The target is an ankyrin repeat-containing protein from the 50 kb inversion clade.

Target sequence: MNKNNTVQLKAAAEVGNIDFFYAVIQDDPYILECMDSIPFVETPLHVAASKGHLKFATEIMMLKPSFALKLNQQGFSPIHLAMQNDQTMMVYRFVNLNKDLVRVRGREGMTPLHFASQIGEVDLLAEFLFLCPESLST

Starting minibinder sequence: MESAKERLLRAFREFFEEQGEYDPALERGFELLERMFNGEASAEEVEEFERFLERNPRLFRRMKEAAR

Computed backbone of the complex, before any changes:
């Protein structure tokens, strides 16, 4: 378990520096798997989602898609954080990559769909209501 | 220019009127949708609306078309 490399990954995500991110991974090839095994953890995807680093977040979504489902210590997934920080383009990017993210459950069962309703993001709510589980889509 | 919210509310209302008879389940569904758009719905009420749509696939398809 290498906590210093975890700090470096988040620092790369903070500024959207994908080259630094890959340099850390090259030095510690198992770091993403290790983070994935932690039940409540802030991943680089959480940080990038909060900051609106679209290209960085897209890269992480391709490299480690499971991070989009992870909850940080406050019970928020990356898409919850994007919504909370008014990163509207990031929210659309997440949904375009994986429409199931609108129903990922966070703290107290709160989903991005419920969060959109609660914070008054009416246009997002209207667009997301019909991104249903596959059983309804078919 | 009509917003996604306005299109969805209109599609639901038209579907309701097309049924020809009062349906309290559709009225509850419309009430839930309005509460969701007003930020008044609880997490449980949002899930209730989702289950309502699962039970009403023709309405679901009408609203999905209207949301595009």
């Amino acid at each position: 378990m290498n906590k210093n490399n975890t700090v470096q990954l988040k620092a790369a995500a903070e500024v959207g520096n994908i080259d630094f991110f890959y340099a850390v991974i090259q030095d510690d090839p198992y770091i993403l798997e290790c983070m994935d095994s932690i039940p409540f953890v802030e991943t680089p995807l959480h940080v990038a989602a909060s900051k609106g680093h679209l290209k960085f977040a897209t890269e992480i979504m391709m490299l480690k898609p499971s991070f989009a489902l992870k909850l940080n210590q406050q019970g928020f997934s990356p898409i919850h954080l994007a919504m909370q920080n008014d990163q509207t383009m990031m929210v659309y990017r997440f949904v375009n990559l994986n429409k199931d993210l609108v129903r990922v459950r966070g703290r107290e069962g709160m989903t991005p769909l419920h969060f959109a309703s609660q914070i008054g993001e009416v246009d997002l709510l209207a667009e997301f209501l019909f991104l249903c589980p596959e059983s309804l889509s078919t | 220019m009509e917003s996604a919210k306005e299109r969805l509310l209109r599609a639901f209302r038209e579907f309701f009127e097309e049924q020809g008879e009062y349906d309290p389940a559709l009225e509850r569904g419309f009430e839930l949708l309005e509460r969701m758009f007003n930020g008044e719905a609880s997490a449980e009420e949002v899930e209730e609306f989702e289950r309502f749509l699962e039970r009403n696939p023709r309405l679901f398809r009408r609203m999905k078309e209207a949301a595009r």

All structures and effects on binding are computed rather than measured.

The p.Leu33Asn variant is predicted to associate with the target about as readily as the starting design. Leu33, in binder helix 2, only grazes target Leu129, and the polar asparagine makes no steady contact. Binder Leu8 also loses target Ala126. These contacts appear to contribute little, and the starting design is retained.

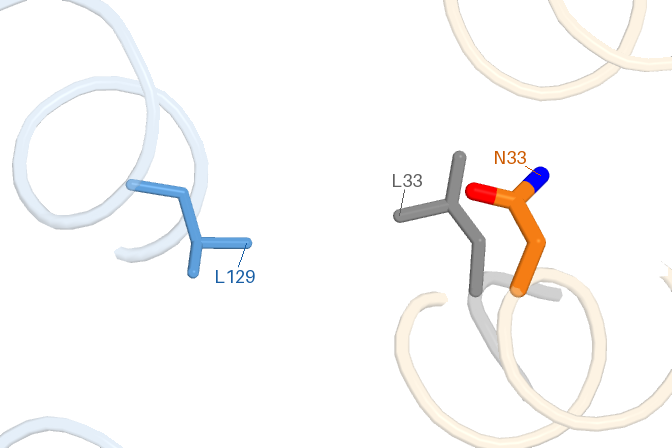
The p.Leu33Asn site and target Leu129, with the old side chain in gray, the new one in orange and the target in blue. Dashes in these pictures mark polar contacts in a single prediction; the text goes by what most predictions agree on, which may be fewer bonds.

Calculations indicate that p.Ala43Met strongly favors complex formation. In binder helix 3, Ala43 touches target His114 and forms a backbone hydrogen bond to it. Methionine gives up that bond but extends the packing to target Gly109 and Met110, suggesting that its long, flexible side chain covers surface beyond alanine's reach. Binder Glu47 also gains packing and a hydrogen bond with target His114. This becomes the best design so far.

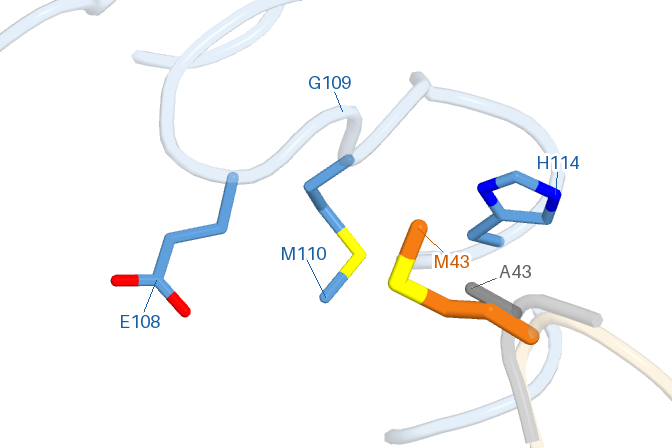
The p.Ala43Met site with target Glu108, Gly109, Met110 and His114.

The predicted effect of p.Met43His with p.Lys64Thr on binding is negative. Binder His43 keeps target Met110 and His114 but loses Gly109, perhaps because a rigid polar ring follows this surface less closely. In helix 4, Thr64 replaces packing against target Phe130 with a hydrogen bond to its backbone, and binder Ala67 loses Phe130. Either mutation could be responsible, and neither is kept.

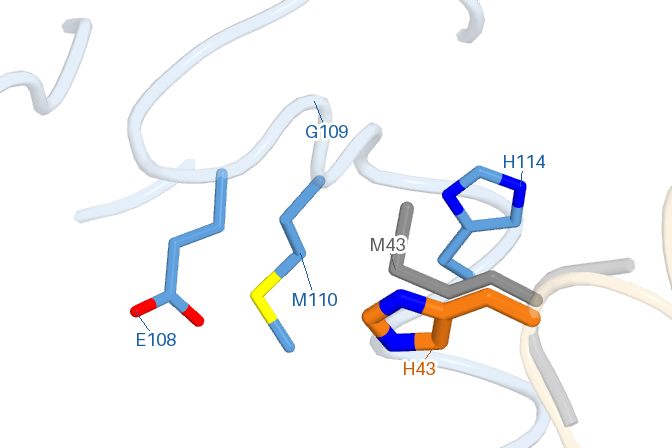
The p.Met43His site with target Glu108, Gly109, Met110 and His114.

With p.Glu47Gln and p.Phe60Met, the modelled interaction is severely undermined. Glu47, in binder helix 3, forms a salt bridge with target Arg105 and a hydrogen bond to His114, whereas neutral glutamine merely brushes Arg105. In helix 4, Phe60 lies against target Phe130, Pro133 and Leu136, but methionine retains only Phe130. Losing the charge and losing the broad ring may both matter, and the pair is discarded.

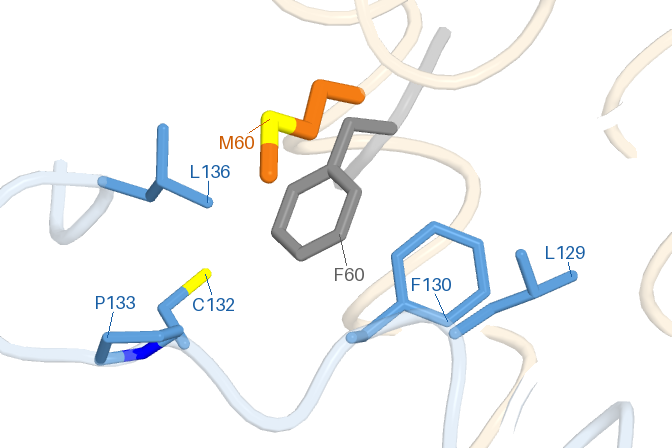
The p.Phe60Met site with target Phe130, Pro133 and Leu136.

Under p.Glu47His and p.Ala67Glu, predicted affinity moves sharply downward. Binder His47 also fails to keep the bonds to target Arg105 and His114. In helix 4, Ala67 contacts target Phe130 and Leu131, while glutamate exchanges Leu131 for Ala126 and Glu127. Repulsion from target Glu127 plausibly compounds the lost salt bridge, and both mutations are dropped.

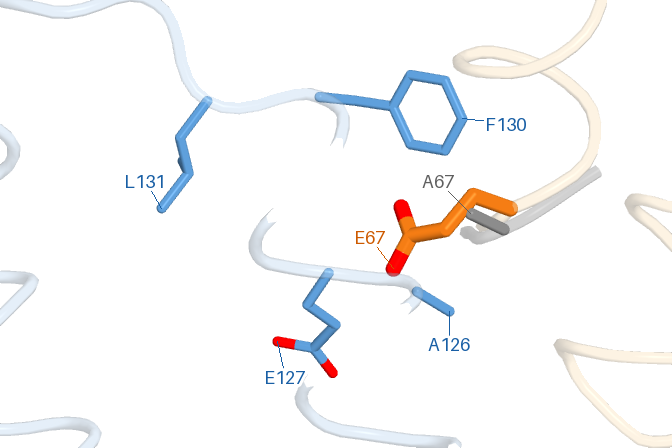
The p.Ala67Glu site with target Ala126, Glu127, Phe130 and Leu131.

In the variant carrying p.Ala4Gly and p.Val46Ala, computed binding is greatly diminished. Glycine removes the faint contact of binder Ala4 with target Val122 and Asp123 and may loosen helix 1. In helix 3, Val46 rests against target Leu113 and His114, whereas the shorter alanine scarcely reaches His114. Binder Glu47 loses its hydrogen bond there too. The best design so far still carries only p.Ala43Met.

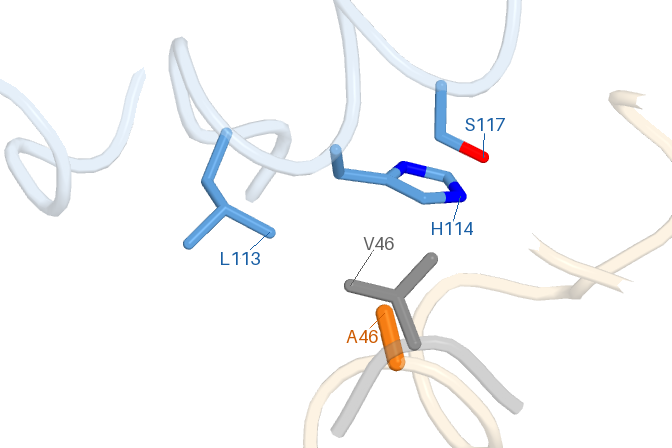
The p.Val46Ala site with target Leu113, His114 and Ser117.

The variant combining p.Ala4Leu and p.Lys64Arg is predicted to associate more readily than the best design so far. Binder Leu4 turns marginal contact with target Val122 and Asp123 into steady packing, while Arg64 lies against target Phe130 as lysine does. Binder Met36 trades its backbone hydrogen bond to target Ser117 for packing. Leucine's added nonpolar surface is a plausible explanation, although its effect is not isolated. Both mutations are carried forward.

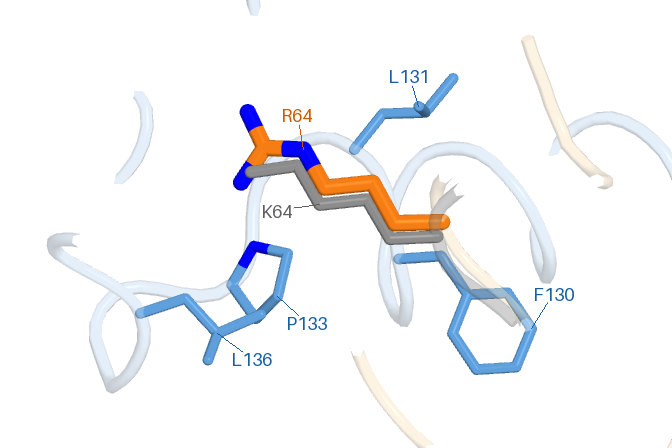
The p.Lys64Arg site with target Phe130, Leu131, Pro133 and Leu136.

Calculations indicate that p.Lys5Arg with p.Phe49Trp strongly disfavors complex formation. Binder position 5, in helix 1, still meets target Val122, and position 49, in helix 3, still meets target Leu129 and Phe130. The bulkier side chains may fit poorly, but the contacts do not explain the result. Neither mutation is retained.

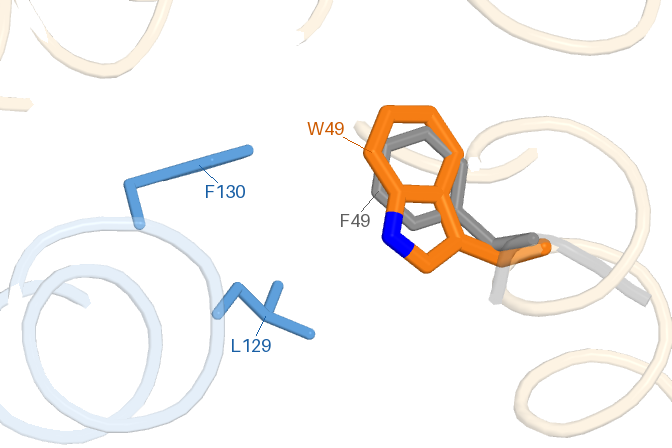
The p.Phe49Trp site with target Leu129 and Phe130.

The effect of p.Met36Val with p.Leu53Ile on modelled binding is negative. Met36, in binder helix 2, spans target Ser117, Leu125 and Leu129. Valine packs only against Leu125, although the backbone hydrogen bond to Ser117 returns. In helix 3, Ile53 preserves leucine's contact with target Phe130. Shorter reach at position 36, or the lower helix propensity of beta-branched residues, may account for the decline, and the pair is set aside.

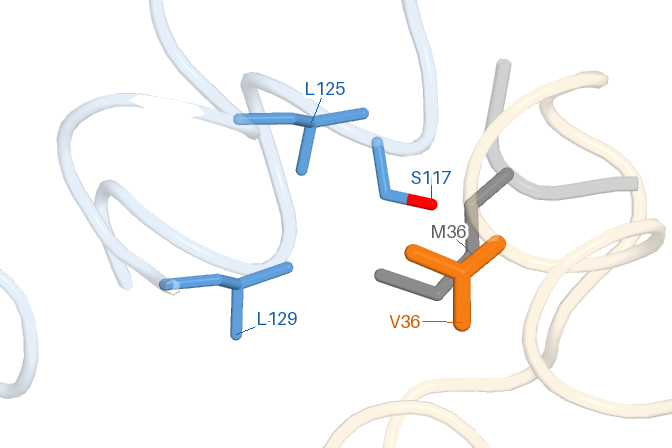
The p.Met36Val site with target Ser117, Leu125 and Leu129.

With p.Phe49Leu alone, the predicted interaction is greatly weakened. The ring of binder Phe49 lies against target Leu129 and Phe130, whereas leucine only skims Leu129. Binder Glu47 also loses its hydrogen bond to target His114. In this setting the ring appears to fill the hydrophobic patch better, and a new hydrogen bond from binder Arg64 to the target Phe130 backbone does not compensate. Phenylalanine stays.

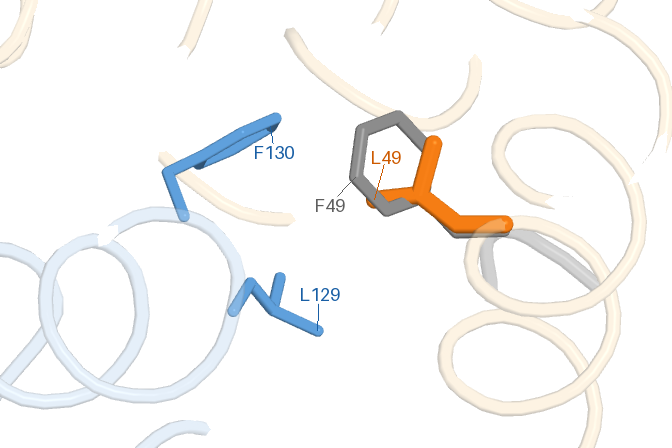
The p.Phe49Leu site with target Leu129 and Phe130.

Under p.Leu8Asp, expected affinity moves downward. Leu8, in binder helix 1, contacts target Phe130, but aspartate makes only glancing contact with Ala126. Binder Leu4 also loses target Val122. A short, charged side chain is probably ill suited to this nonpolar surface, and leucine is retained.

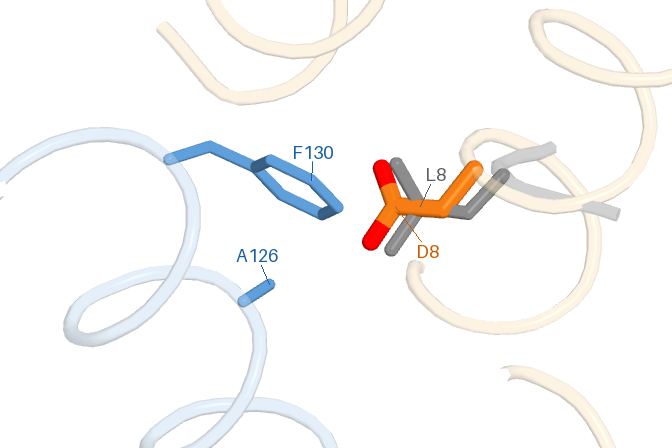
The p.Leu8Asp site with target Ala126 and Phe130.

In the variant carrying p.Ala11Val and p.Gly39Ala, predicted binding is enhanced. Binder loop residue Gly39 sits loosely beside target residues Ser117 to Gly120, and alanine's methyl group settles against Ile119. Position 11, in binder helix 1, has no steady target contact before or after. The new hydrophobic contact may explain the gain, though valine could also act within the binder's fold. Both mutations join the best design so far.

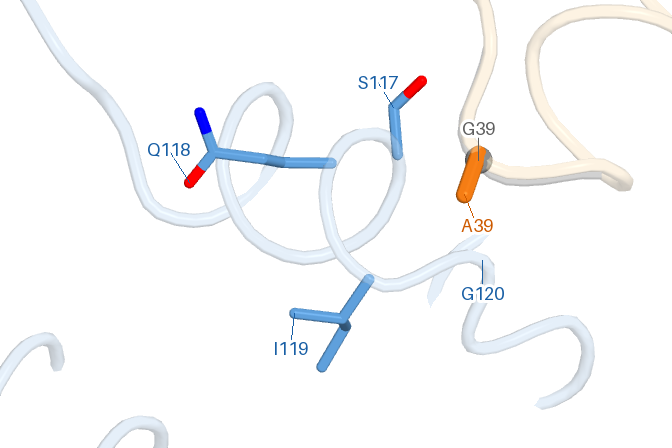
The p.Gly39Ala site with target Ser117, Gln118, Ile119 and Gly120.

The variant combining p.Ala39Phe and p.Ala41Pro is predicted to associate far less readily than the best design so far. In the binder loop, Phe39 loses target Ile119 and hardly meets Ser117, while Pro41 firms up a faint contact with target Ser117. Binder Glu47 disengages from target His114. The large ring or proline's constrained backbone may distort the loop, and neither is kept.

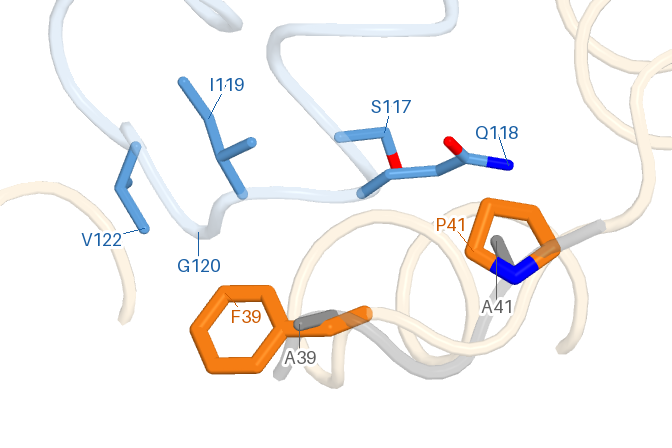
The p.Ala39Phe and p.Ala41Pro sites with target Ser117, Gln118, Ile119, Gly120 and Val122.

Calculations indicate that p.Phe49Met with p.Leu53Asn is roughly neutral toward complex formation. Packing from these helix 3 positions against target Leu129 and Phe130 fades to marginal contact, and binder Glu47 loses its salt bridge. Meanwhile, binder Leu33 reaches target Phe130, binder Arg64 bonds to the Phe130 backbone, and binder Ala67 regains target Leu131. These gains may offset the losses, but the contacts do not fully explain the contrast with p.Phe49Leu. The best design so far is unchanged.

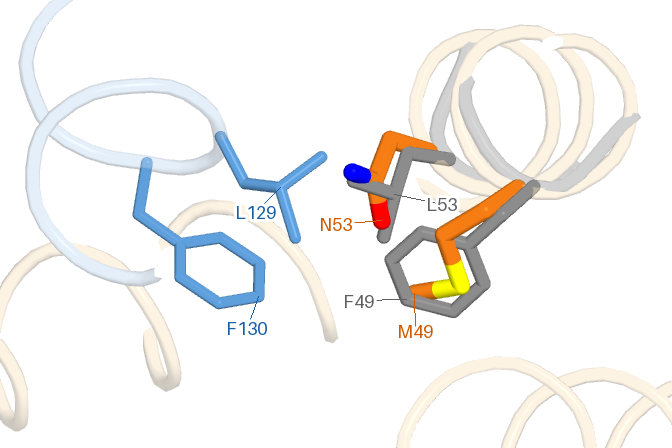
The p.Phe49Met and p.Leu53Asn sites with target Leu129 and Phe130.

The computed effect of p.Leu8Tyr with p.Met43Ala on binding is strongly negative. Binder Tyr8 keeps target Phe130, adds Ala126 and hydrogen bonds to the Ala126 backbone. Binder Ala43, however, loses target Gly109 and only grazes Met110 and His114. The binder shifts on the target, moving its Leu4 away from target Val122 and Asp123. The result agrees with the earlier benefit of methionine, although tyrosine may contribute, and the pair is rejected.

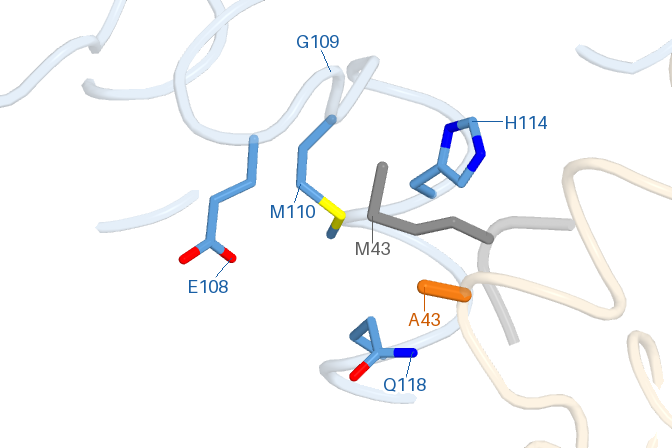
The p.Met43Ala site with target Gly109, Met110 and His114.

With p.Phe37Leu and p.Ala67Ser, the modelled interaction is undermined. Phe37, in binder helix 2, covers target Val122 and Leu125, whereas leucine reaches only Val122. Nearby, binder Met36 and Ala39 lose target Ser117 and Ile119, respectively. Binder Ser67 maintains contact with target Phe130 but brings a polar group to it. Reduced coverage or added polarity could be responsible, and both mutations are dropped.

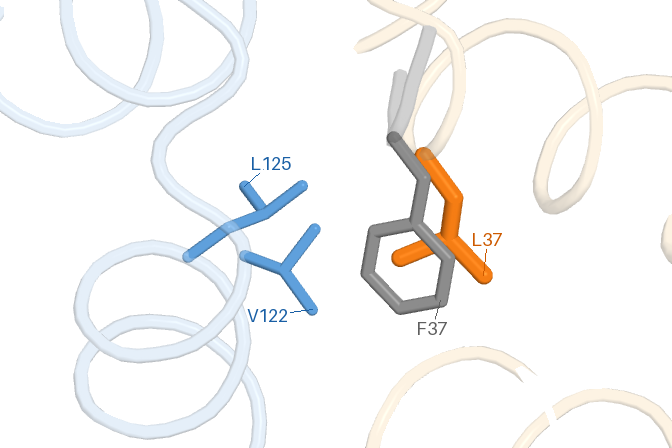
The p.Phe37Leu site with target Val122 and Leu125.

Under p.Leu33Lys, predicted affinity falls steeply. Like asparagine earlier, lysine gives up the faint contact with target Leu129. Here, however, binder Met36 also loses target Ser117 and Leu125, and binder Ala39 loses target Ile119. Since neutral asparagine is tolerated in the starting design, lysine's charge or length may be disturbing the neighboring packing. Leucine remains.

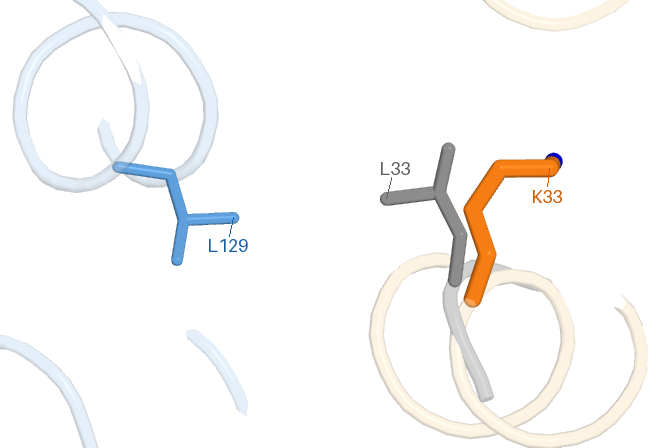
The p.Leu33Lys site with target Leu129.

In the variant carrying p.Glu50Arg and p.Arg64Lys, computed binding is diminished. Glu50, in binder helix 3, forms a salt bridge with target Arg103 and touches Leu113, despite lying near the like-charged Glu134. Arginine keeps target Leu113 and gains packing and a hydrogen bond with Leu136, the latter to its backbone. However, the salt bridge disappears, as does that between binder Glu47 and target Arg105. Binder Lys64 retains target Phe130 but loses Leu131. Lost charge pairing is a likely contributor, and neither mutation is adopted.

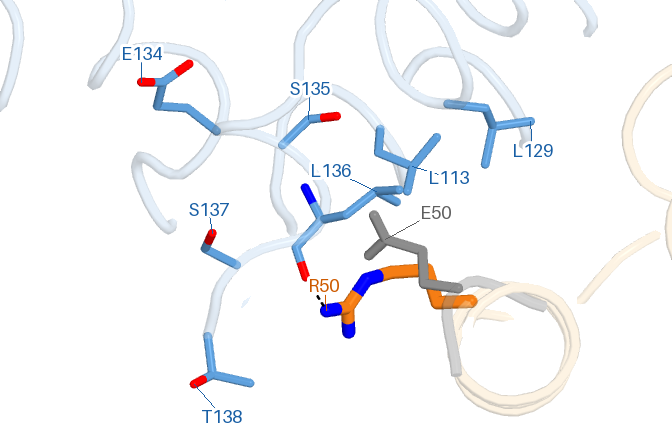
The p.Glu50Arg site with target Leu113, Glu134 and Leu136.

The best design overall carries p.Ala4Leu, p.Ala11Val, p.Gly39Ala, p.Ala43Met and p.Lys64Arg. It is predicted to bind far better than the starting design, and its interface is modelled with confidence.

Final sequence: MESLKERLLRVFREFFEEQGEYDPALERGFELLERMFNAEASMEEVEEFERFLERNPRLFRRMREAAR

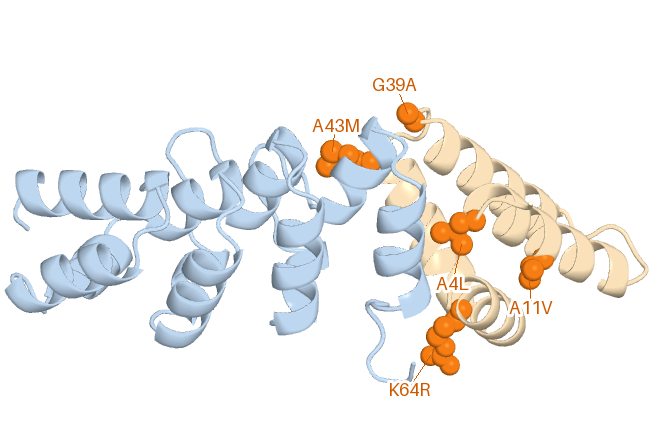
The final complex, with the target in pale blue, the binder in pale orange and side chains that differ from the start as orange spheres.

The predictions favor broad nonpolar coverage of target Val122, Leu125, Leu129 and Phe130. Binder Leu4, Met36 and Phe37 cover the first part of this stretch, while Leu8, Phe49, Leu53, Phe60, Met63, Arg64 and Ala67 surround target Phe130. Single mutations support leucine over aspartate at binder position 8 and phenylalanine over leucine at 49, although Met49 is tolerated alongside Asn53. The clearest gain comes from a long, flexible methionine at binder position 43, which reaches target Gly109, Met110 and His114.

Evidence from paired mutations is less specific. It favors binder glutamates at 47 and 50 facing target Arg105 and Arg103, valine at 46 against target Leu113 and His114, and a small alanine at 39 beside target Ile119. The benefit of binder Ala39 is seen only together with Val11, and that of Leu4 only with Arg64. The predictions argue against shortening the side chains at binder positions 36, 37, 43 and 46, introducing charge at 8, 33 or 67, removing the acids at 47 and 50, and crowding or stiffening the loop at 39 and 41. New hydrogen bonds to the target backbone seldom make up for lost packing or charge pairing.